Tuning a helical minibinder against a sugar transporter subunit

The target was component IIA of the PTS family lactose-N,N'-diacetylchitobiose-beta-glucoside (Lac) porter from Carnobacterium: MRDERTLNLTEQALKIILHAGDGKLLTTEALKHLENGESMQAEKKLDQAQESLRIARGTQMDVIQMETNGQKVPHLHLFAHAQDILMTATSEWTMATHIAVLVNKEDT

The starting design was an 84-residue minibinder: SDDDDDEEDEDELDEELNRAIDRLMGLVDILQYRIQRVRRADDGISEASMDKIKEKIIKIILKIVKAFLDLLDEDEDDEEEESQ

The predicted pose of the binder on its target:
């Protein structure tokens, strides 16, 4: 019972980490495309990042629902780390989307 | 209270489990880099295919975590190896 809750939270944390991390890397690639004037490629990378981040956020909400339903969620550093990665990835993606808009205005 | 002994035992186990999982963070970083390599090798790969790759990675890591939890229940050679 305790091991199953720990494994489930670990699975959720890993899902957040891998999807948010993928979004973070795709966002960095998009910014590199913008630096090279490659707006179409940048937009593709930002769209891919957005999808990865959506999955990570959905996974985070699933864990939050567990706590809201009164289930005891184990304290794992991995889950705290996953939330930190998701937060920074979301912020980076958000800023990158604004940069892309500004760059596209200048290019047109 | 009755919870003091149980909480202390869970805190110690949680700390040991967290240290083991923290060591897996390096493996997770390597596997994250592998995901990027797959995208570069196949620019047309679908997000559904990428999600399946991520799920396979998660399953592998969970097997490692499960094996570690089993070793903690036995409380045997892992502590000797880690103390080395």
């Amino acid at each position: 019972m305790r091991d199953e809750r720990t494994l489930n939270l670990t699975e959720q944390a890993l899902k957040i980490i891998l999807h948010a991390g993928d979004g973070k890397l795709l966002t960095t690639e998009a910014l590199k495309h913008l630096e090279n004037g490659e707006s179409m490629q940048a937009e593709k990378k930002l769209d891919q990042a957005q999808e990865s981040l959506r999955i990570a956020r959905g996974t985070q909400m699933d864990v939050i629902q567990m706590e809201t339903n009164g289930q005891k969620v184990p304290h794992l550093h991995l889950f705290a780390h996953a939330q930190d990665i998701l937060m920074t990835a979301t912020s980076e993606w958000t800023m990158a989307t604004h940069i892309a808009v500004l760059v596209n205005k200048e290019d047109t | 209270s009755d919870d003091d002994d149980d909480e202390e035992d869970e805190d110690e186990l949680d700390e040991e489990l967290n240290r083991a999982i923290d060591r897996l963070m390096g493996l997770v970083d390597i596997l994250q880099y592998r995901i990027q390599r797959v995208r570069r090798a196949d620019d047309g790969i679908s997000e559904a295919s990428m999600d399946k790759i991520k799920e396979k990675i998660i399953k592998i890591i969970l097997k490692i975590v499960k094996a570690f939890l089993d070793l903690l229940d036995e409380d045997e050679d892992d502590e000797e190896e880690e103390s080395q």

The site comprised a long target helix, from R2 to E29, and a second stretch from H75 to I85. It offered nonpolar side chains such as L7, L14, L18, L25 and L78, with acids such as D3, D22 and E29 among them. The binder laid two helices across this surface. All structures and outcomes here were computed, and none was tested by experiment.

The first step swapped V28→I and K54→R, which made for a better predicted binder. On the binder's first helix, V28 had only grazed the target, whereas isoleucine, one carbon larger, settled against target L14, I17 and L78. On the second helix, arginine kept lysine's salt bridge to target D22, gave up a hydrogen bond to H19 and added contact with L18. Either swap could explain the gain, and both entered the running best.

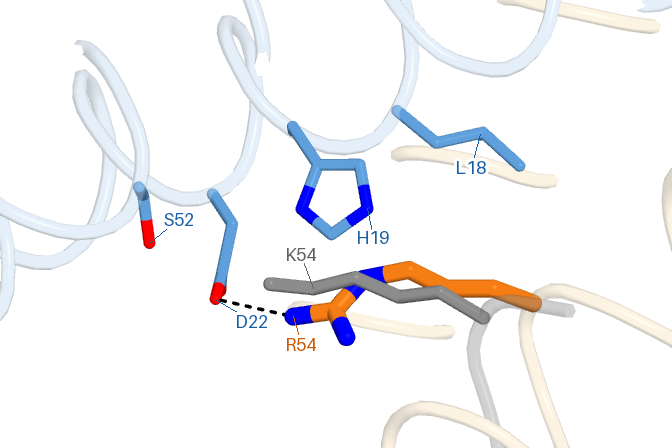
K54→R with target L18, H19, D22 and S52, showing the old side chain in gray, the new in orange and target residues in blue. Each close-up shows one of several predicted models, with close polar atoms joined by dashes; the discussion ignores those that don't recur across predictions.

The R54→N variant's modelled grip on the target was far looser than before. Asparagine still touched target L18 and hydrogen-bonded to D22, but it lost the salt bridge and the packing on H19. The position seemed to need a long, positive side chain, and arginine stayed.

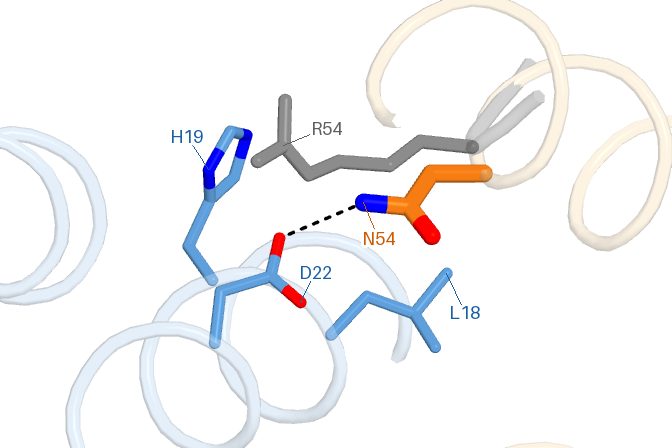
R54→N beside target L18, H19 and D22.

With I28→M and I57→V together, the design looked, in prediction, like a worse binder than the running best. Methionine kept target L14 and I17 but exchanged L78 for L18, so it no longer linked the two parts of the site. The shorter valine at 57 withdrew to the fringe of target L18. Either loss might have mattered, and neither swap was kept.

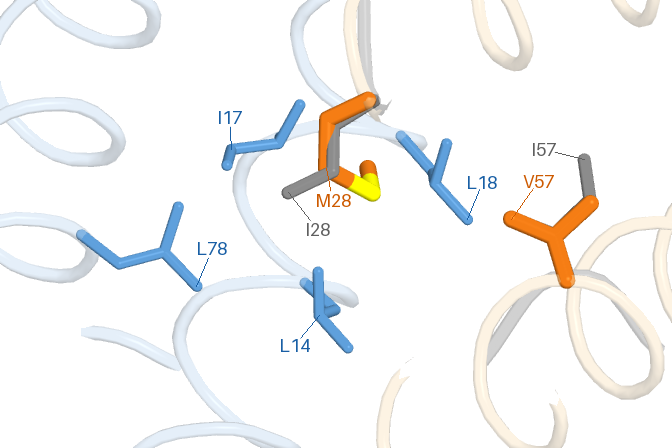
I28→M and I57→V with target L14, I17, L18 and L78.

E47→Q, on the second helix, was expected to make the binder inferior to the running best. The glutamate had sat near target D22, a like charge, and the neutral glutamine merely brushed target S52. Removing a repulsion would ordinarily help, so the contacts did not explain this result. E47 remained.

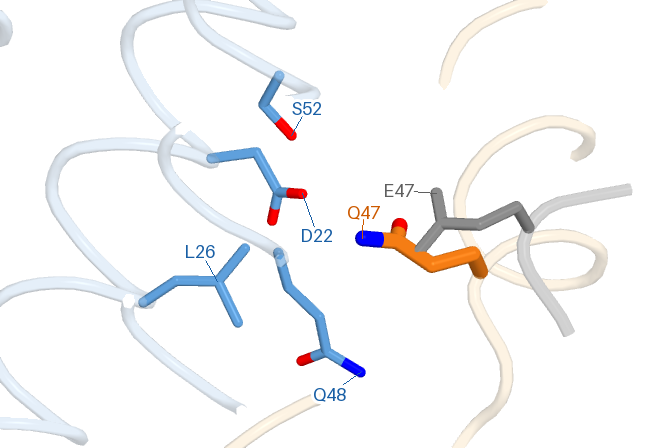
E47→Q near target D22, L26, Q48 and S52.

N18→D, compared with the running best, was predicted to reduce affinity. From the first helix, asparagine had hydrogen-bonded to the backbone of target H75 and H77. Aspartate still rested on H77 but made neither bond, probably because a carboxylate cannot donate hydrogen bonds as an amide can. A new salt bridge from binder D14 to target R2 did not make up the difference, and the swap was dropped.

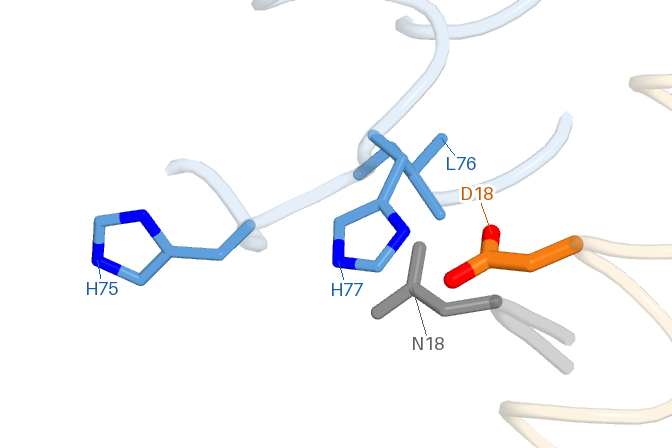
N18→D at target H75, L76 and H77.

What N18→L and D73→S produced together was weaker computed binding. Leucine, like aspartate, lay against target H77 without the backbone bonds. On the second helix, serine turned a like-charge approach to target D3 into a hydrogen bond, which seemed favorable but was never tried alone. The repeated loss suggested that the amide at 18 mattered, and the pair was discarded.

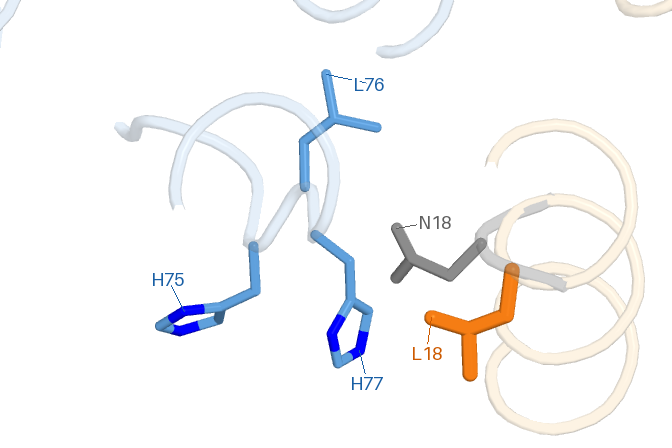
N18→L at target H75, L76 and H77.

Against the target, R40→I with D51→E made for an essentially unchanged binder in the model. Isoleucine on the first helix preserved the contact with target L25 and removed a positive charge near target K32. On the second helix, either acid at 51 only skimmed target H19. With little altered at the interface, the running best stood.

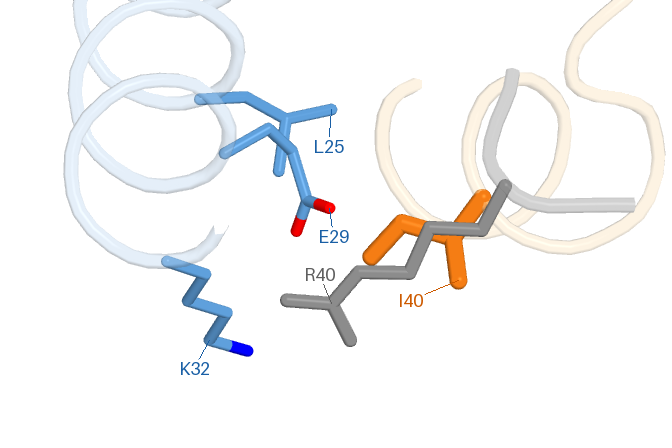
R40→I with target L25, E29 and K32.

The R39→K variant's predicted hold was looser than before. From the first helix, both side chains formed a salt bridge with target D22, but only arginine also lay against target L25 and L26. Charge alone apparently fell short, and the longer arginine, with its broad, flat tip, was retained.

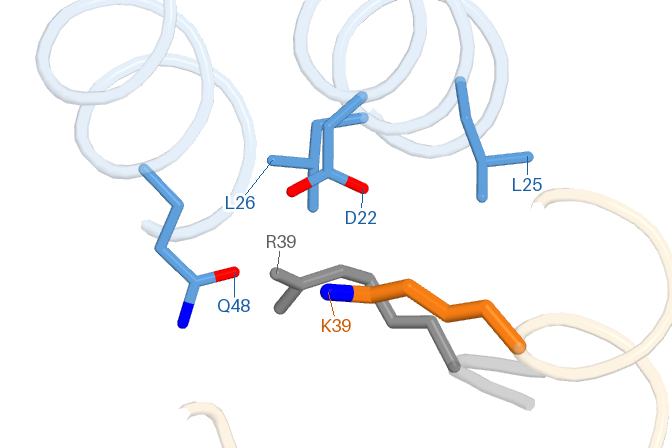
R39→K among target D22, L25, L26 and Q48.

The variant with I57→Q and L69→W looked like a far worse binder than the running best, as computed. Glutamine at 57 lost target L18 and found no lasting partner. Farther along the second helix, tryptophan kept target D3 and T6 and added a hydrogen bond to D3, but lost L7, as did binder L62. Shedding nonpolar contact in separate places was a plausible cause, though the blame could not be divided. Both swaps were left behind.

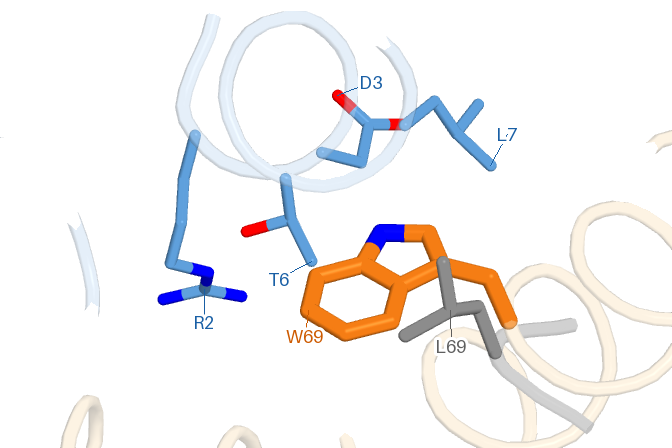
L69→W beside target R2, D3, T6 and L7.

I21→N with E47→F was predicted to leave the binder far inferior to the running best. No binding arrangement could be modelled with confidence, so there were no new contacts to read. Binder I21 had nestled against target L76 and L78, where a polar amide would presumably fit poorly. Yet replacing E47 had already proved costly once, so either swap could have contributed. Neither was adopted.

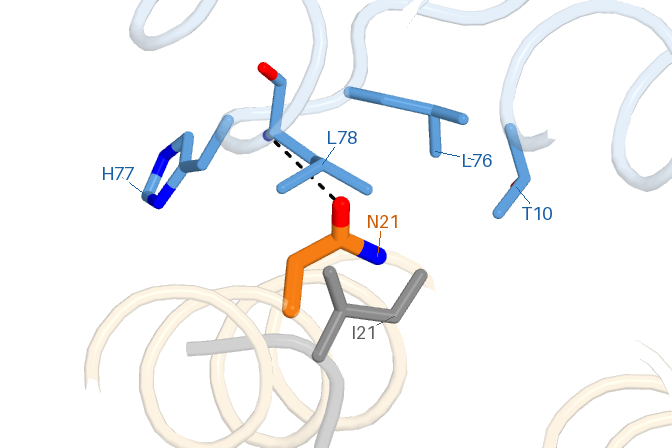
I21→N with target T10, L76, H77 and L78.

Q36→F was predicted to enhance affinity over the running best. Glutamine, on the first helix, had touched only target L25, whereas the phenyl ring spread across D22, L25, L26 and E29. A broad nonpolar face can cover both leucines and the carbon stems of acidic side chains, which likely explained the gain. Nearby, binder Q32 gained a hydrogen bond to target D22 and binder Y33 met target L25, although binder R39 lost that leucine. This variant became the running best.

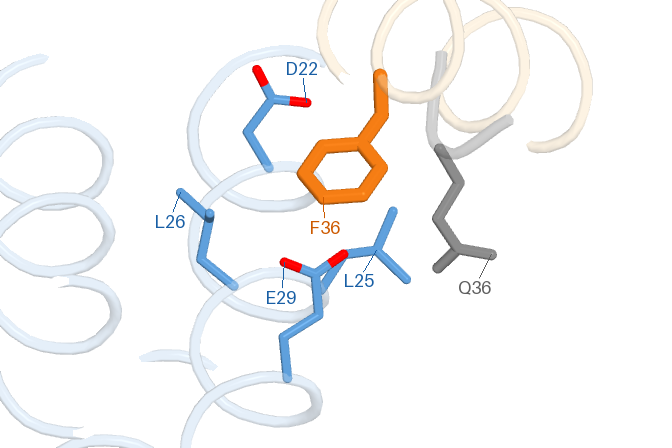
Q36→F against target D22, L25, L26 and E29.

D51→N left modelled binding about the same. Acid and amide alike made only glancing contact with target H19, so the charge at this edge position seemed unimportant. The swap was not carried forward.

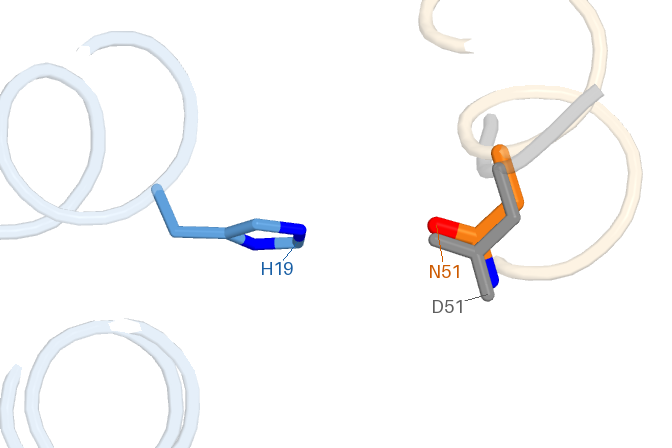
D51→N near target H19.

E15→R with I57→V made for a binder of roughly unchanged predicted strength. Neither position held a lasting target contact before or after, since in this running best I57 no longer rested on target L18. The tolerance of valine hinted that I28→M had caused the earlier loss, but the background and partner swap now differed, so this remained uncertain. The running best was kept.

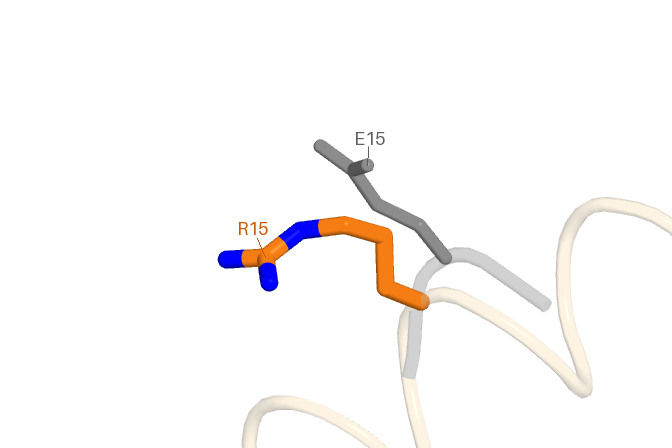
E15→R, with no target residue close enough to draw.

The I60→G variant's computed grip was no tighter or looser than before. Neither residue at this second-helix position engaged the target. Glycine generally destabilizes helices, so an unchanged interface was no assurance of an equally stable fold. I60 stayed.

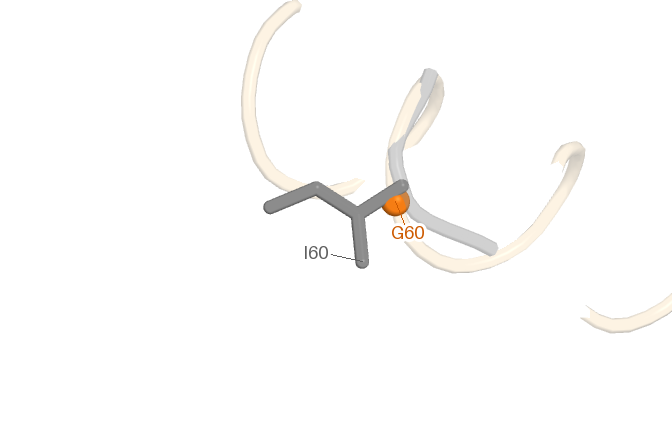
I60→G, with no target residue near enough to show.

With F36→N, the design was predicted to be a far worse binder than the running best. Asparagine reached only target D22, leaving L25, L26 and E29, and the contacts recently gained by binder Q32 and Y33 disappeared too. Phenylalanine had now outperformed both amides, supporting the inference that this patch favored a large nonpolar cover. It was retained.

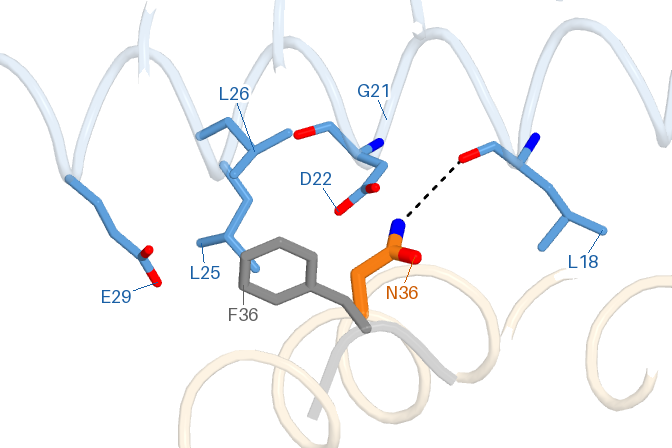
F36→N with target L18, G21, D22, L25, L26 and E29.

D2→K with Q84→N was expected to put the binder on par with the running best. Both positions lay in the binder's terminal tails and had no persistent target contact in either form, which probably explained why even a charge reversal went unnoticed. Neither swap was taken up.

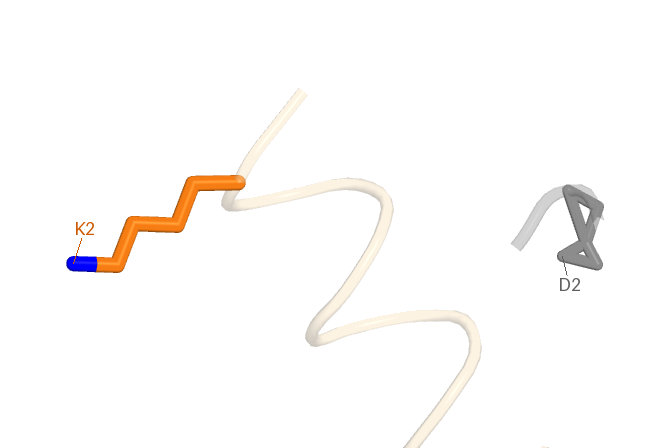
D2→K, with the old binder laid onto the new pose and no target residue close enough to draw.

The best design overall carried V28→I, K54→R and Q36→F. It had a confidently modelled interface and was predicted to bind far better than the start: SDDDDDEEDEDELDEELNRAIDRLMGLIDILQYRIFRVRRADDGISEASMDKIREKIIKIILKIVKAFLDLLDEDEDDEEEESQ

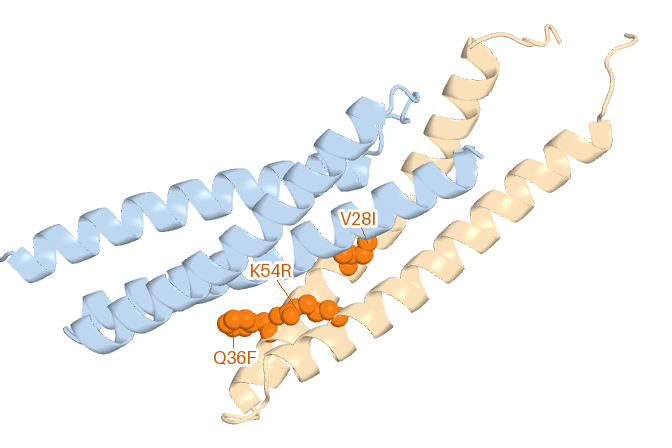
The whole final complex, with the target in pale blue, the binder in pale orange and the side chains that differ from the start as orange spheres.

The predictions favored a nonpolar core with a few precise polar anchors. Binder position 36 did best with an aromatic ring over target L25 and L26, position 54 with a long cation reaching target D22, and position 18 with an amide bonding to the backbone of target H75 and H77. Isoleucine at 28, spanning target L14, I17 and L78, belonged to the best design, though its benefit was never isolated. Binder I21, M25, I58, L62 and L69 supplied further nonpolar packing, from target L78 to L7. Arginine was preferred to lysine at 39, and glutamate to glutamine at 47, the latter for no evident reason.

The predictions argued against short polar residues at 36 and 54 and against losing the amide at 18. From paired swaps only, they also cautioned against polar replacements at 21 and 57 and a bulky ring at 69. Swaps at binder 15, 40, 51 and 60 and at the chain ends offered no predicted gain.